Side-chain substitutions in a minibinder for ribonuclease VapC

The target is ribonuclease VapC from Gammaproteobacteria.

Target sequence: MASIDTNVLVRFLINDDPEQFDMARNVIDAARKSSGLFICTSVILELEWVLRSRYALSKQEFIQVIIQLLETRELLFESEAILERALSLYQESNIDFADCIHVAVAMTHDQTPMYTFDRKASRTNGFSLPDVQQE

Starting binder sequence: NDFDSLLDFLIKVQKIMINVYIRQMKAAEENGDEELYEKYKKKLKRTMERLKELEKEREEERERERERERERQ

Folding the sequences together gives this model.
Amino acid sequence: MASIDTNVLVRFLINDDPEQFDMARNVIDAARKSSGLFICTSVILELEWVLRSRYALSKQEFIQVIIQLLETRELLFESEAILERALSLYQESNIDFADCIHVAVAMTHDQTPMYTFDRKASRTNGFSLPDVQQE
Amino acid sequence: NDFDSLLDFLIKVQKIMINVYIRQMKAAEENGDEELYEKYKKKLKRTMERLKELEKEREEERERERERERERQ
């Protein structure tokens, strides 16, 4: 069992460097002969920033990539449940993906609400403003 | 066939990237940014070439699997 970082995953997905694509491809192809490749939730969070900021994917295009990635049997995720919940929140709201991940983790551990100063985010399930009402 | 699953995934991602590059080329053209237009045109060309290679590879893998099934008969 091995894991991959964001850069290896990006080279596998994006044809910016043919040599590195081949190297990343070999790593993932070898996973078919073993127990697969492990991907941390933090790698997916970093991947979102790279794909959206560096490669100009739209929100919906990023969502499509992650859905397909989750369906890839050779890849093992730290928590598919957290990623699936974060994607659902992301599709249904205007909050950024990082916050969707953070609150999905909190929900999974029964540690909501997540306090935020973002008034738009505070309207999303699992978030609350720090301004505490008088008892 | 786990290998075909990975090839199918890669093919789908290349198709997504093709759409991204086409959109960026259109935006660059509308802004009169020839340098950016040419940058995305090169990326589009490389991505289309990779898609073609991956699709060829997928067909070759499917032919090998059909041969293995015939040998099991």

Nothing here is measured in a laboratory: every structure is computed, and every effect is judged by a prediction model's score for the interface.

In trial 1, the binder substitutions Val13→Lys/Arg23→His are predicted to be severely damaging, so the starting design remains the parent, the best design so far. Both sit in the binder's first helix, where Val13 rests on target Leu13, and Arg23 forms a salt bridge with target Glu61 and a hydrogen bond to the backbone of target Ala56. The variant cannot be placed reliably on the target. A charge against leucine or the loss of arginine's reach could be responsible.

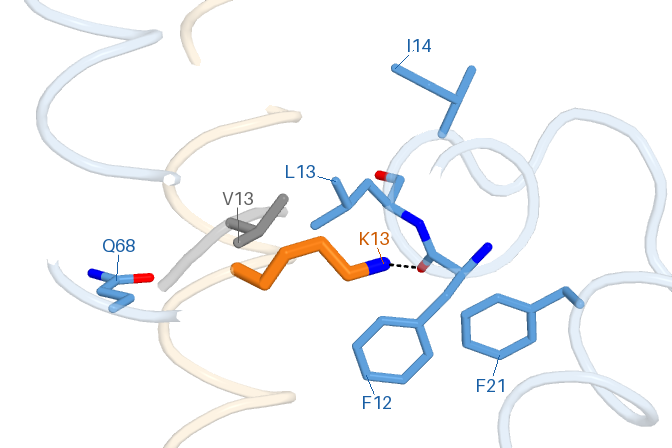
Val13→Lys near target Phe12, Leu13 and Ile14, with the old side chain in gray, the new one in orange and target residues in blue. These views use one predicted model apiece and draw its polar contacts as dashes; the text counts only contacts that most of the models share.

Trial 2, Arg23→Met/Lys43→Arg, is far inferior by the score and is dropped. In the binder's second helix, Arg43 preserves the lysine's salt bridge to target Asp16. Met23, long but uncharged, makes no lasting contact, and binder Gln14 loses its hydrogen bond to the backbone of target Leu13. Position 23 is the likelier culprit.

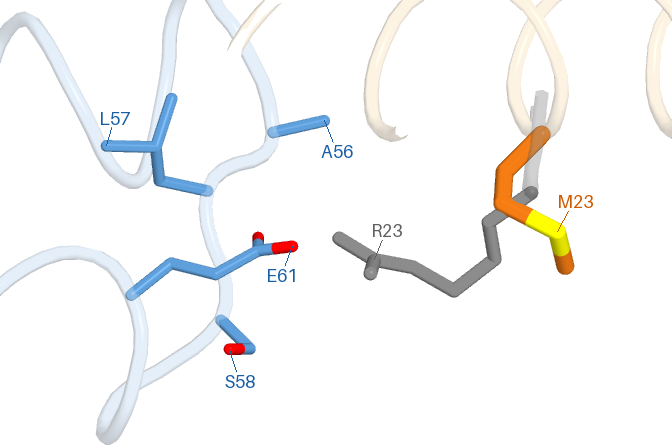
Arg23→Met with target Ala56, Leu57, Ser58 and Glu61.

For trial 3, Phe9→Gln/Arg50→Ile, the predicted effect is negative, and the parent stays. Binder Phe9 lies against target Phe12, Leu13, Gln68 and Leu69, whereas glutamine touches target Glu71 and Thr72 instead. Binder Lys12 also loses its hydrogen bond to target Gln68. Ile50 keeps the arginine's contacts with target Asn15 and Phe21, so the cost probably comes from vacating a largely nonpolar patch at position 9.

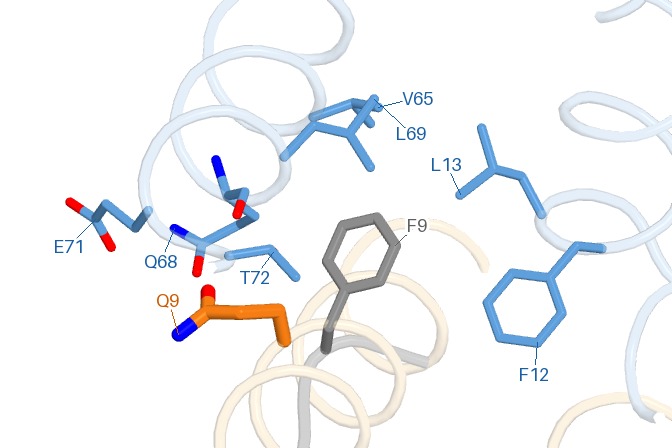
Phe9→Gln with target Phe12, Leu13, Gln68, Leu69, Glu71 and Thr72.

Trial 4 makes Glu65→Asp, which is predicted to be tolerated but is not adopted. Neither acid engages the target from this spot in the binder's second helix, so shortening it plausibly matters little.

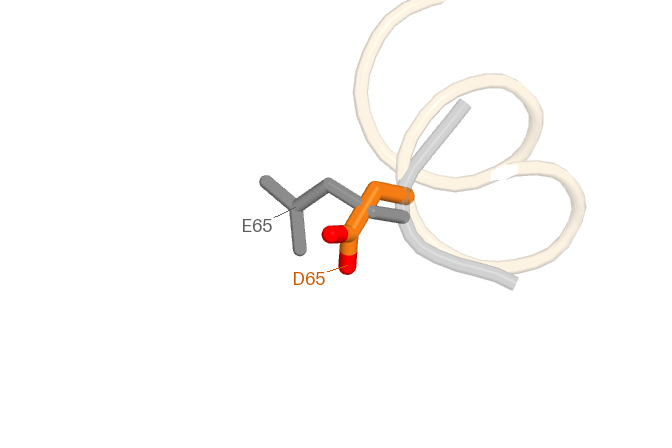
Glu65→Asp, with no target residue near enough to be drawn.

In trial 5, Arg23→Phe/Arg46→Leu has a strongly negative predicted effect and is discarded. The model finds no dependable arrangement for the complex. Binder Arg46 hydrogen-bonds to target Asn15 through its backbone, which leucine could in principle still do. A phenyl ring, however, can replace neither of Arg23's polar links, so suspicion again falls there.

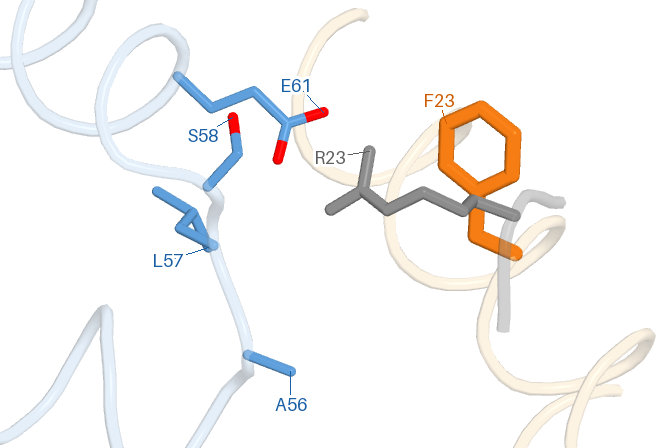
Arg23→Phe with target Ala56, Leu57 and Glu61.

Trial 6, Leu6→Lys/Gln24→Glu/Leu54→Phe, is inferior by the score, leaving the parent in place. Binder Leu6 nestles against target Phe12, Ile28 and Arg32. Lysine gives up the first two and brings a positive charge close to the arginine, a likely source of the loss. Glu24 still touches target Ala56, while Phe54 reaches target Phe21 and binder Leu10 loses contact with that ring.

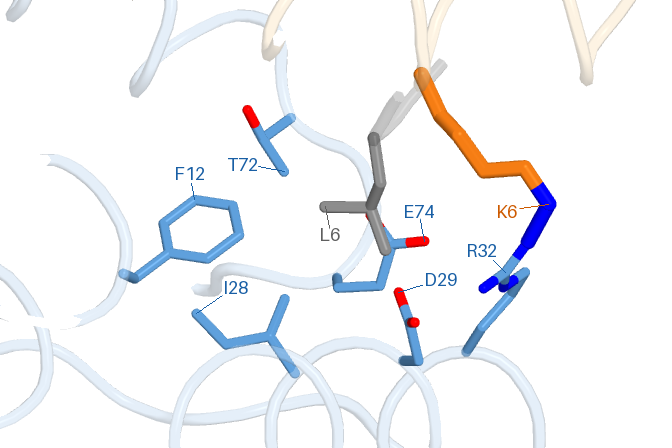
Leu6→Lys with target Phe12, Ile28 and Arg32.

Trial 7 makes Arg23→Tyr alone. It is predicted to be highly damaging and is not kept. No trustworthy placement of the binder emerges, and this time only one substitution can be responsible. Tyrosine can donate a hydrogen bond, but it apparently cannot stand in for a flexible, charged side chain that links target Glu61 and the Ala56 backbone.

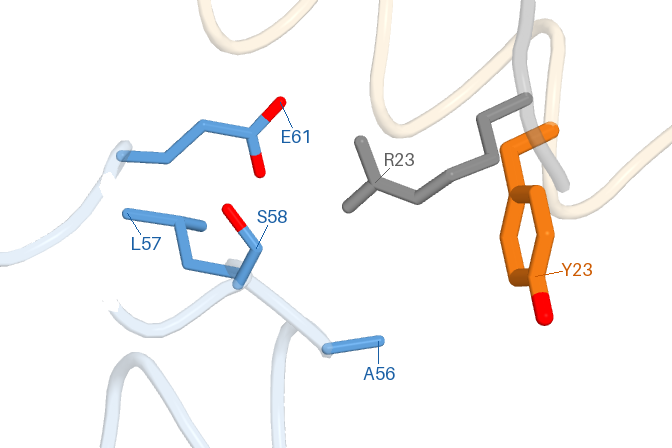
Arg23→Tyr with target Ala56, Ser58 and Glu61.

With Leu10→Phe in trial 8, the predicted effect is negative, so leucine stays. This first-helix residue fits against target Phe12 and Phe21. The larger ring retains Phe12 but trades Phe21 for target Arg25, which suggests that shape matters here as well as hydrophobicity.

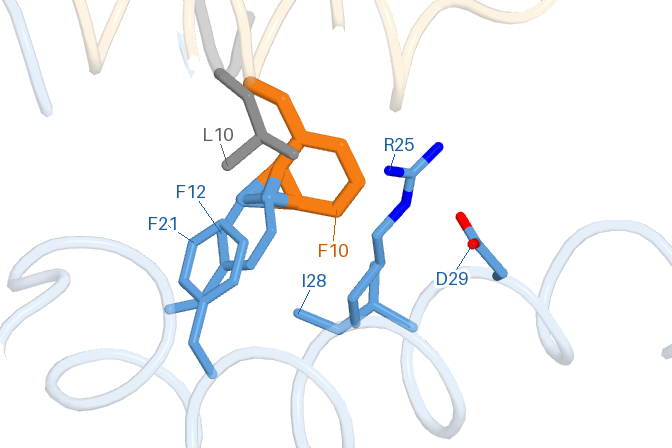
Leu10→Phe with target Phe12, Phe21 and Arg25.

Trial 9, Leu7→Glu, is level with the parent by the score and is not carried forward. Binder Leu7 only grazes target Arg25. Glutamate gains a salt bridge to target Arg32 but also approaches target Asp29, so attraction and repulsion may cancel.

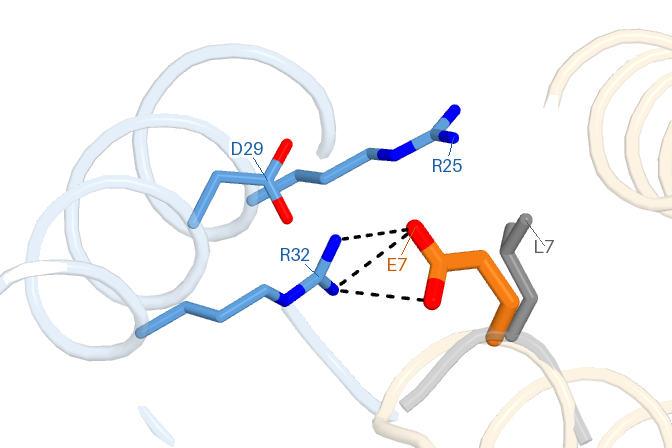
Leu7→Glu with target Arg25, Asp29 and Arg32.

In trial 10, Arg23→Asn/Arg46→Gln is far inferior by the score and is set aside. Asn23, short and neutral, holds on to nothing on the target. Gln46 merely brushes target Asn15 and Pro18, without the earlier backbone hydrogen bond. Either could contribute, but the result matches every other removal of binder Arg23.

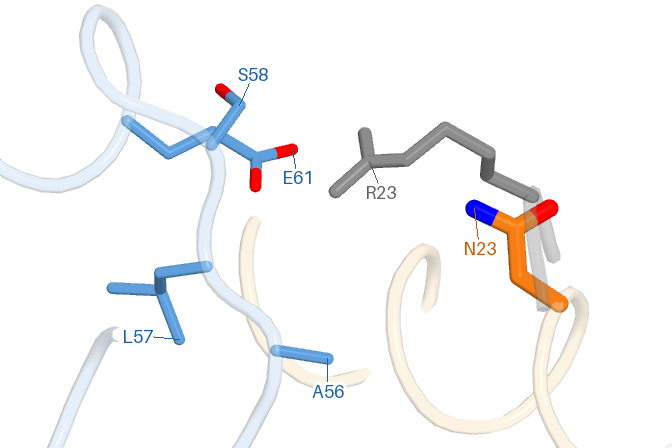
Arg23→Asn with target Ala56, Leu57 and Glu61.

Trial 11, Leu6→Pro/Leu7→Phe, is predicted to be damaging, and the parent is unchanged. Pro6 keeps target Arg32 but, like lysine before it, loses target Phe12 and Ile28. Proline may also disturb the start of the helix. Phe7 only skims target Arg25 and Arg32, seemingly offering little in return.

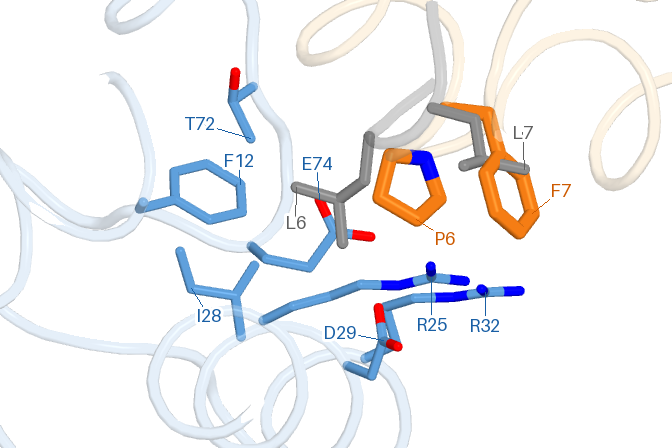
Leu6→Pro/Leu7→Phe with target Phe12, Arg25, Ile28 and Arg32.

Trial 12, Arg50→Thr, is predicted to be advantageous, and it becomes the parent. From the binder's second helix, threonine keeps the contacts with target Asn15 and Phe21 and adds a hydrogen bond to Asn15. Binder Met17 now reaches target Tyr55, and binder Arg46 lies against target Asn15 and Pro18. A compact polar residue may let this region settle more snugly.

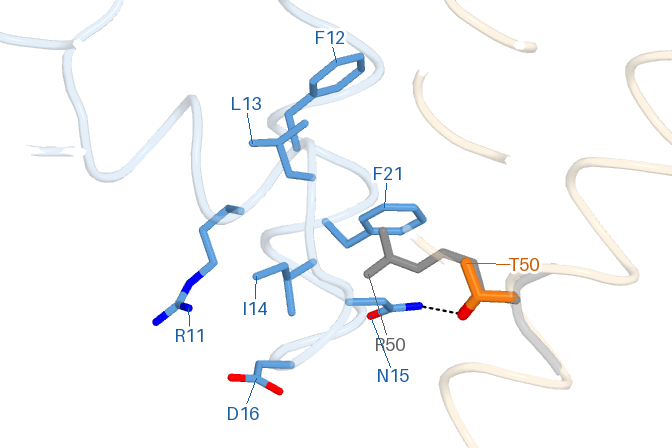
Arg50→Thr with target Asn15, Asp16 and Phe21.

For trial 13, Asp4→Pro/Phe9→Leu, the predicted effect is positive, and both substitutions enter the parent. Asp4, in the binder's opening loop, has no stable partner, whereas Pro4 touches target Glu71 and makes a backbone-to-backbone hydrogen bond with target Arg73. Leu9 gives up target Phe12 but, unlike the earlier glutamine, retains target Leu13, Gln68 and Leu69. A stiffer loop, a better-fitting nonpolar side chain or both could explain the gain.

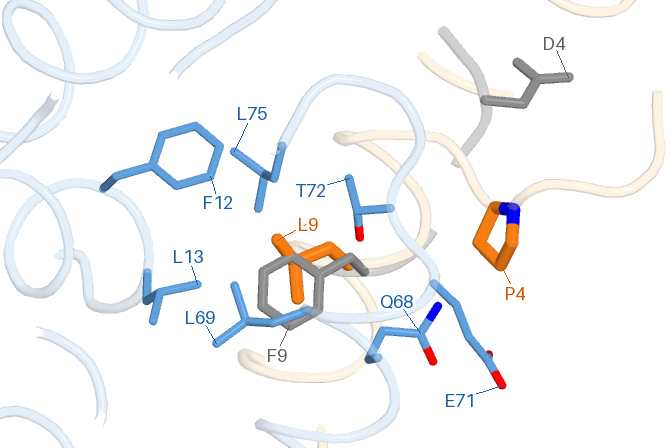
Asp4→Pro/Phe9→Leu with target Leu13, Gln68, Leu69 and Glu71.

Trial 14, Pro4→Phe/Asp8→Ser/Glu57→Asp, is predicted to be tolerated, with no gain, so the parent stands. Phe4 loses the proline's contacts, Ser8 stays as marginal to target Gln68 as the aspartate, and Asp57 preserves the salt bridge to target Arg25. Proline thus appears dispensable, at least in this combination.

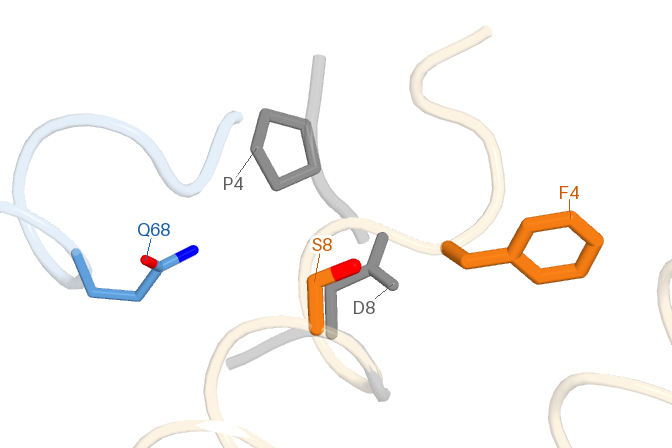
Pro4→Phe/Asp8→Ser with target Gln68, the old binder laid onto the new pose.

Trial 15, Leu6→Ile/Lys43→Asp/Thr50→Gln, is superior by the score and becomes the parent. Ile6 holds target Phe12, Ile28 and Glu74 while releasing Arg32 and Thr72. Next door, binder Ser5 gains hydrogen bonds to target Glu74 and the Arg73 backbone. Gln50 leaves target Phe21 and hydrogen-bonds to the backbone of target Asn15. Asp43 gives up the salt bridge to target Asp16, so that link is evidently not essential. The new hydrogen bonds may help, but no single substitution can be credited.

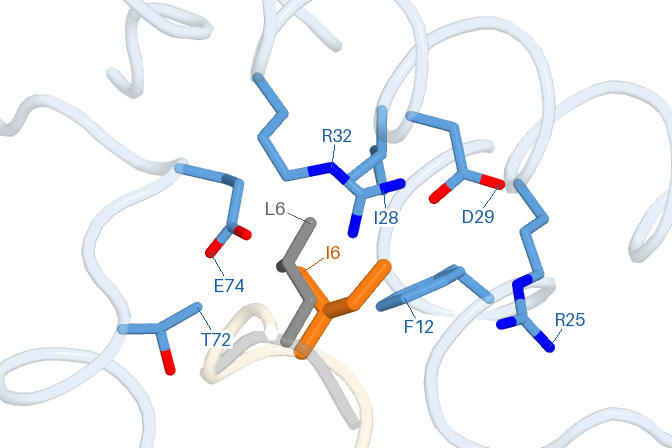
Leu6→Ile with target Phe12, Ile28, Arg32 and Glu74.

In trial 16, the predicted effect of Met17→Glu/Glu57→Lys is strongly negative, and the pair is rejected. Binder Met17 spans target Ile14, Tyr55 and Leu57, while glutamate keeps only Ile14. Lys57 replaces the salt bridge to target Arg25 with two neighboring positive charges. A charge in a hydrophobic patch and a reversed ion pair are both plausible causes.

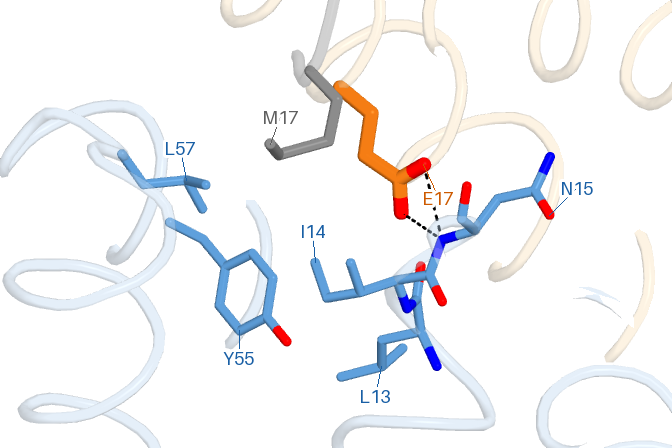
Met17→Glu with target Ile14, Tyr55 and Leu57.

Trial 17, Asp8→Arg, has a neutral predicted effect and is not retained. The longer side chain lies against target Gln68, which aspartate hardly reaches. That the extra contact and reversed charge change so little suggests a peripheral position.

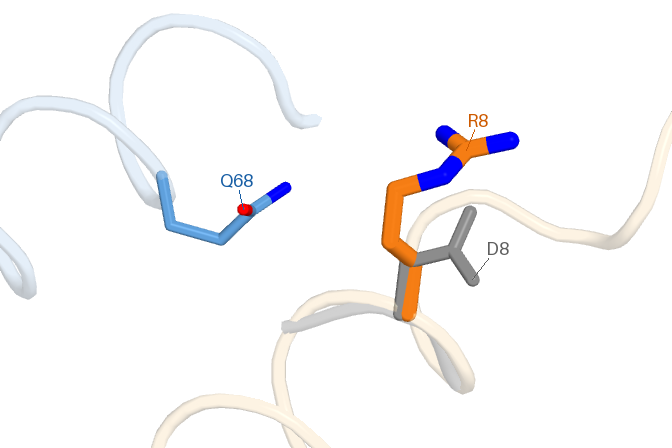
Asp8→Arg with target Gln68.

Trial 18, Gln14→Lys/Ile16→Val, is about equal to the parent by the score and does not replace it. Lys14 keeps the hydrogen bond to the backbone of target Leu13 and adds one to that of target Ile14. Val16 retains target Leu57 and Glu61 and gains Val65. Binder Ser5 meanwhile loses both its hydrogen bonds, which may offset these additions.

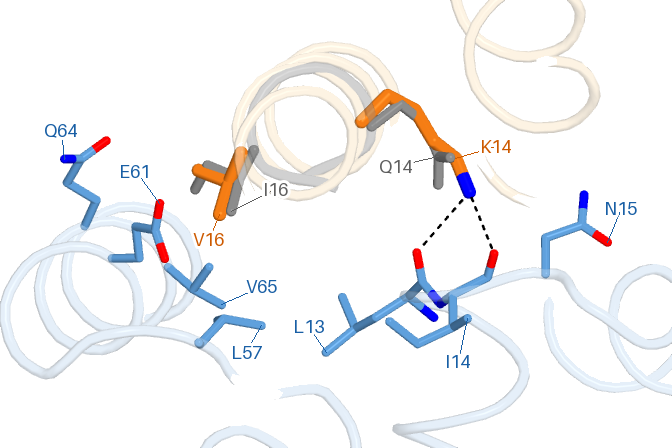
Gln14→Lys/Ile16→Val with target Leu13, Ile14, Leu57, Glu61 and Val65.

The best design is therefore the one from trial 15. It differs from the start by Asp4→Pro/Leu6→Ile/Phe9→Leu/Lys43→Asp/Arg50→Gln, is far superior to it by the score, and has a confidently predicted interface.

Final binder sequence: NDFPSILDLLIKVQKIMINVYIRQMKAAEENGDEELYEKYKKDLKRTMEQLKELEKEREEERERERERERERQ

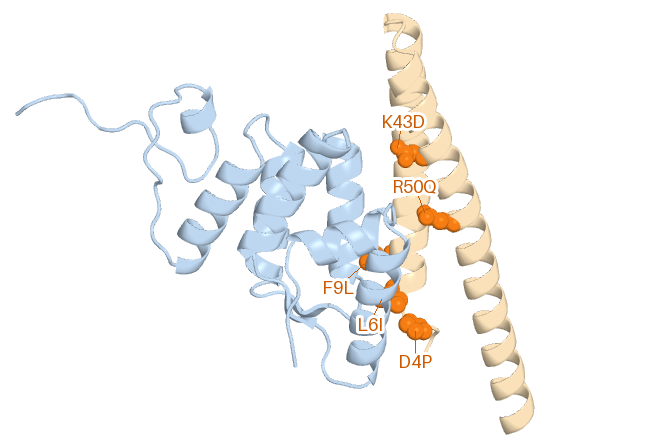
The whole final complex, with the target in pale blue, the binder in pale orange and the side chains that differ from the start as orange spheres.

For this target, the predictions favor a nonpolar stripe along the binder's first helix. That means isoleucine or leucine at 6 against target Phe12 and Ile28, leucine at 9 against target Leu13 and Leu69, and leucine rather than phenylalanine at 10 against target Phe12 and Phe21. The stripe continues with valine at 13 against target Leu13, isoleucine or valine at 16 against target Leu57, and methionine at 17 against target Ile14, Tyr55 and Leu57. Designs that put a charge, a polar group or proline into this stripe all score worse, although each carries other substitutions too.

Around the stripe, the predictions most clearly favor keeping binder Arg23, which ties together target Glu61 and the Ala56 backbone. They also favor a hydrogen-bond donor at 14 for the backbone of target Leu13, threonine or glutamine at 50 for target Asn15, and an acid at 57 facing target Arg25. Binder positions 4, 7, 8, 43 and 65 look more forgiving. The things to avoid are replacing Arg23, breaking the nonpolar stripe, and placing a positive charge at 6 or 57, where the target already presents an arginine.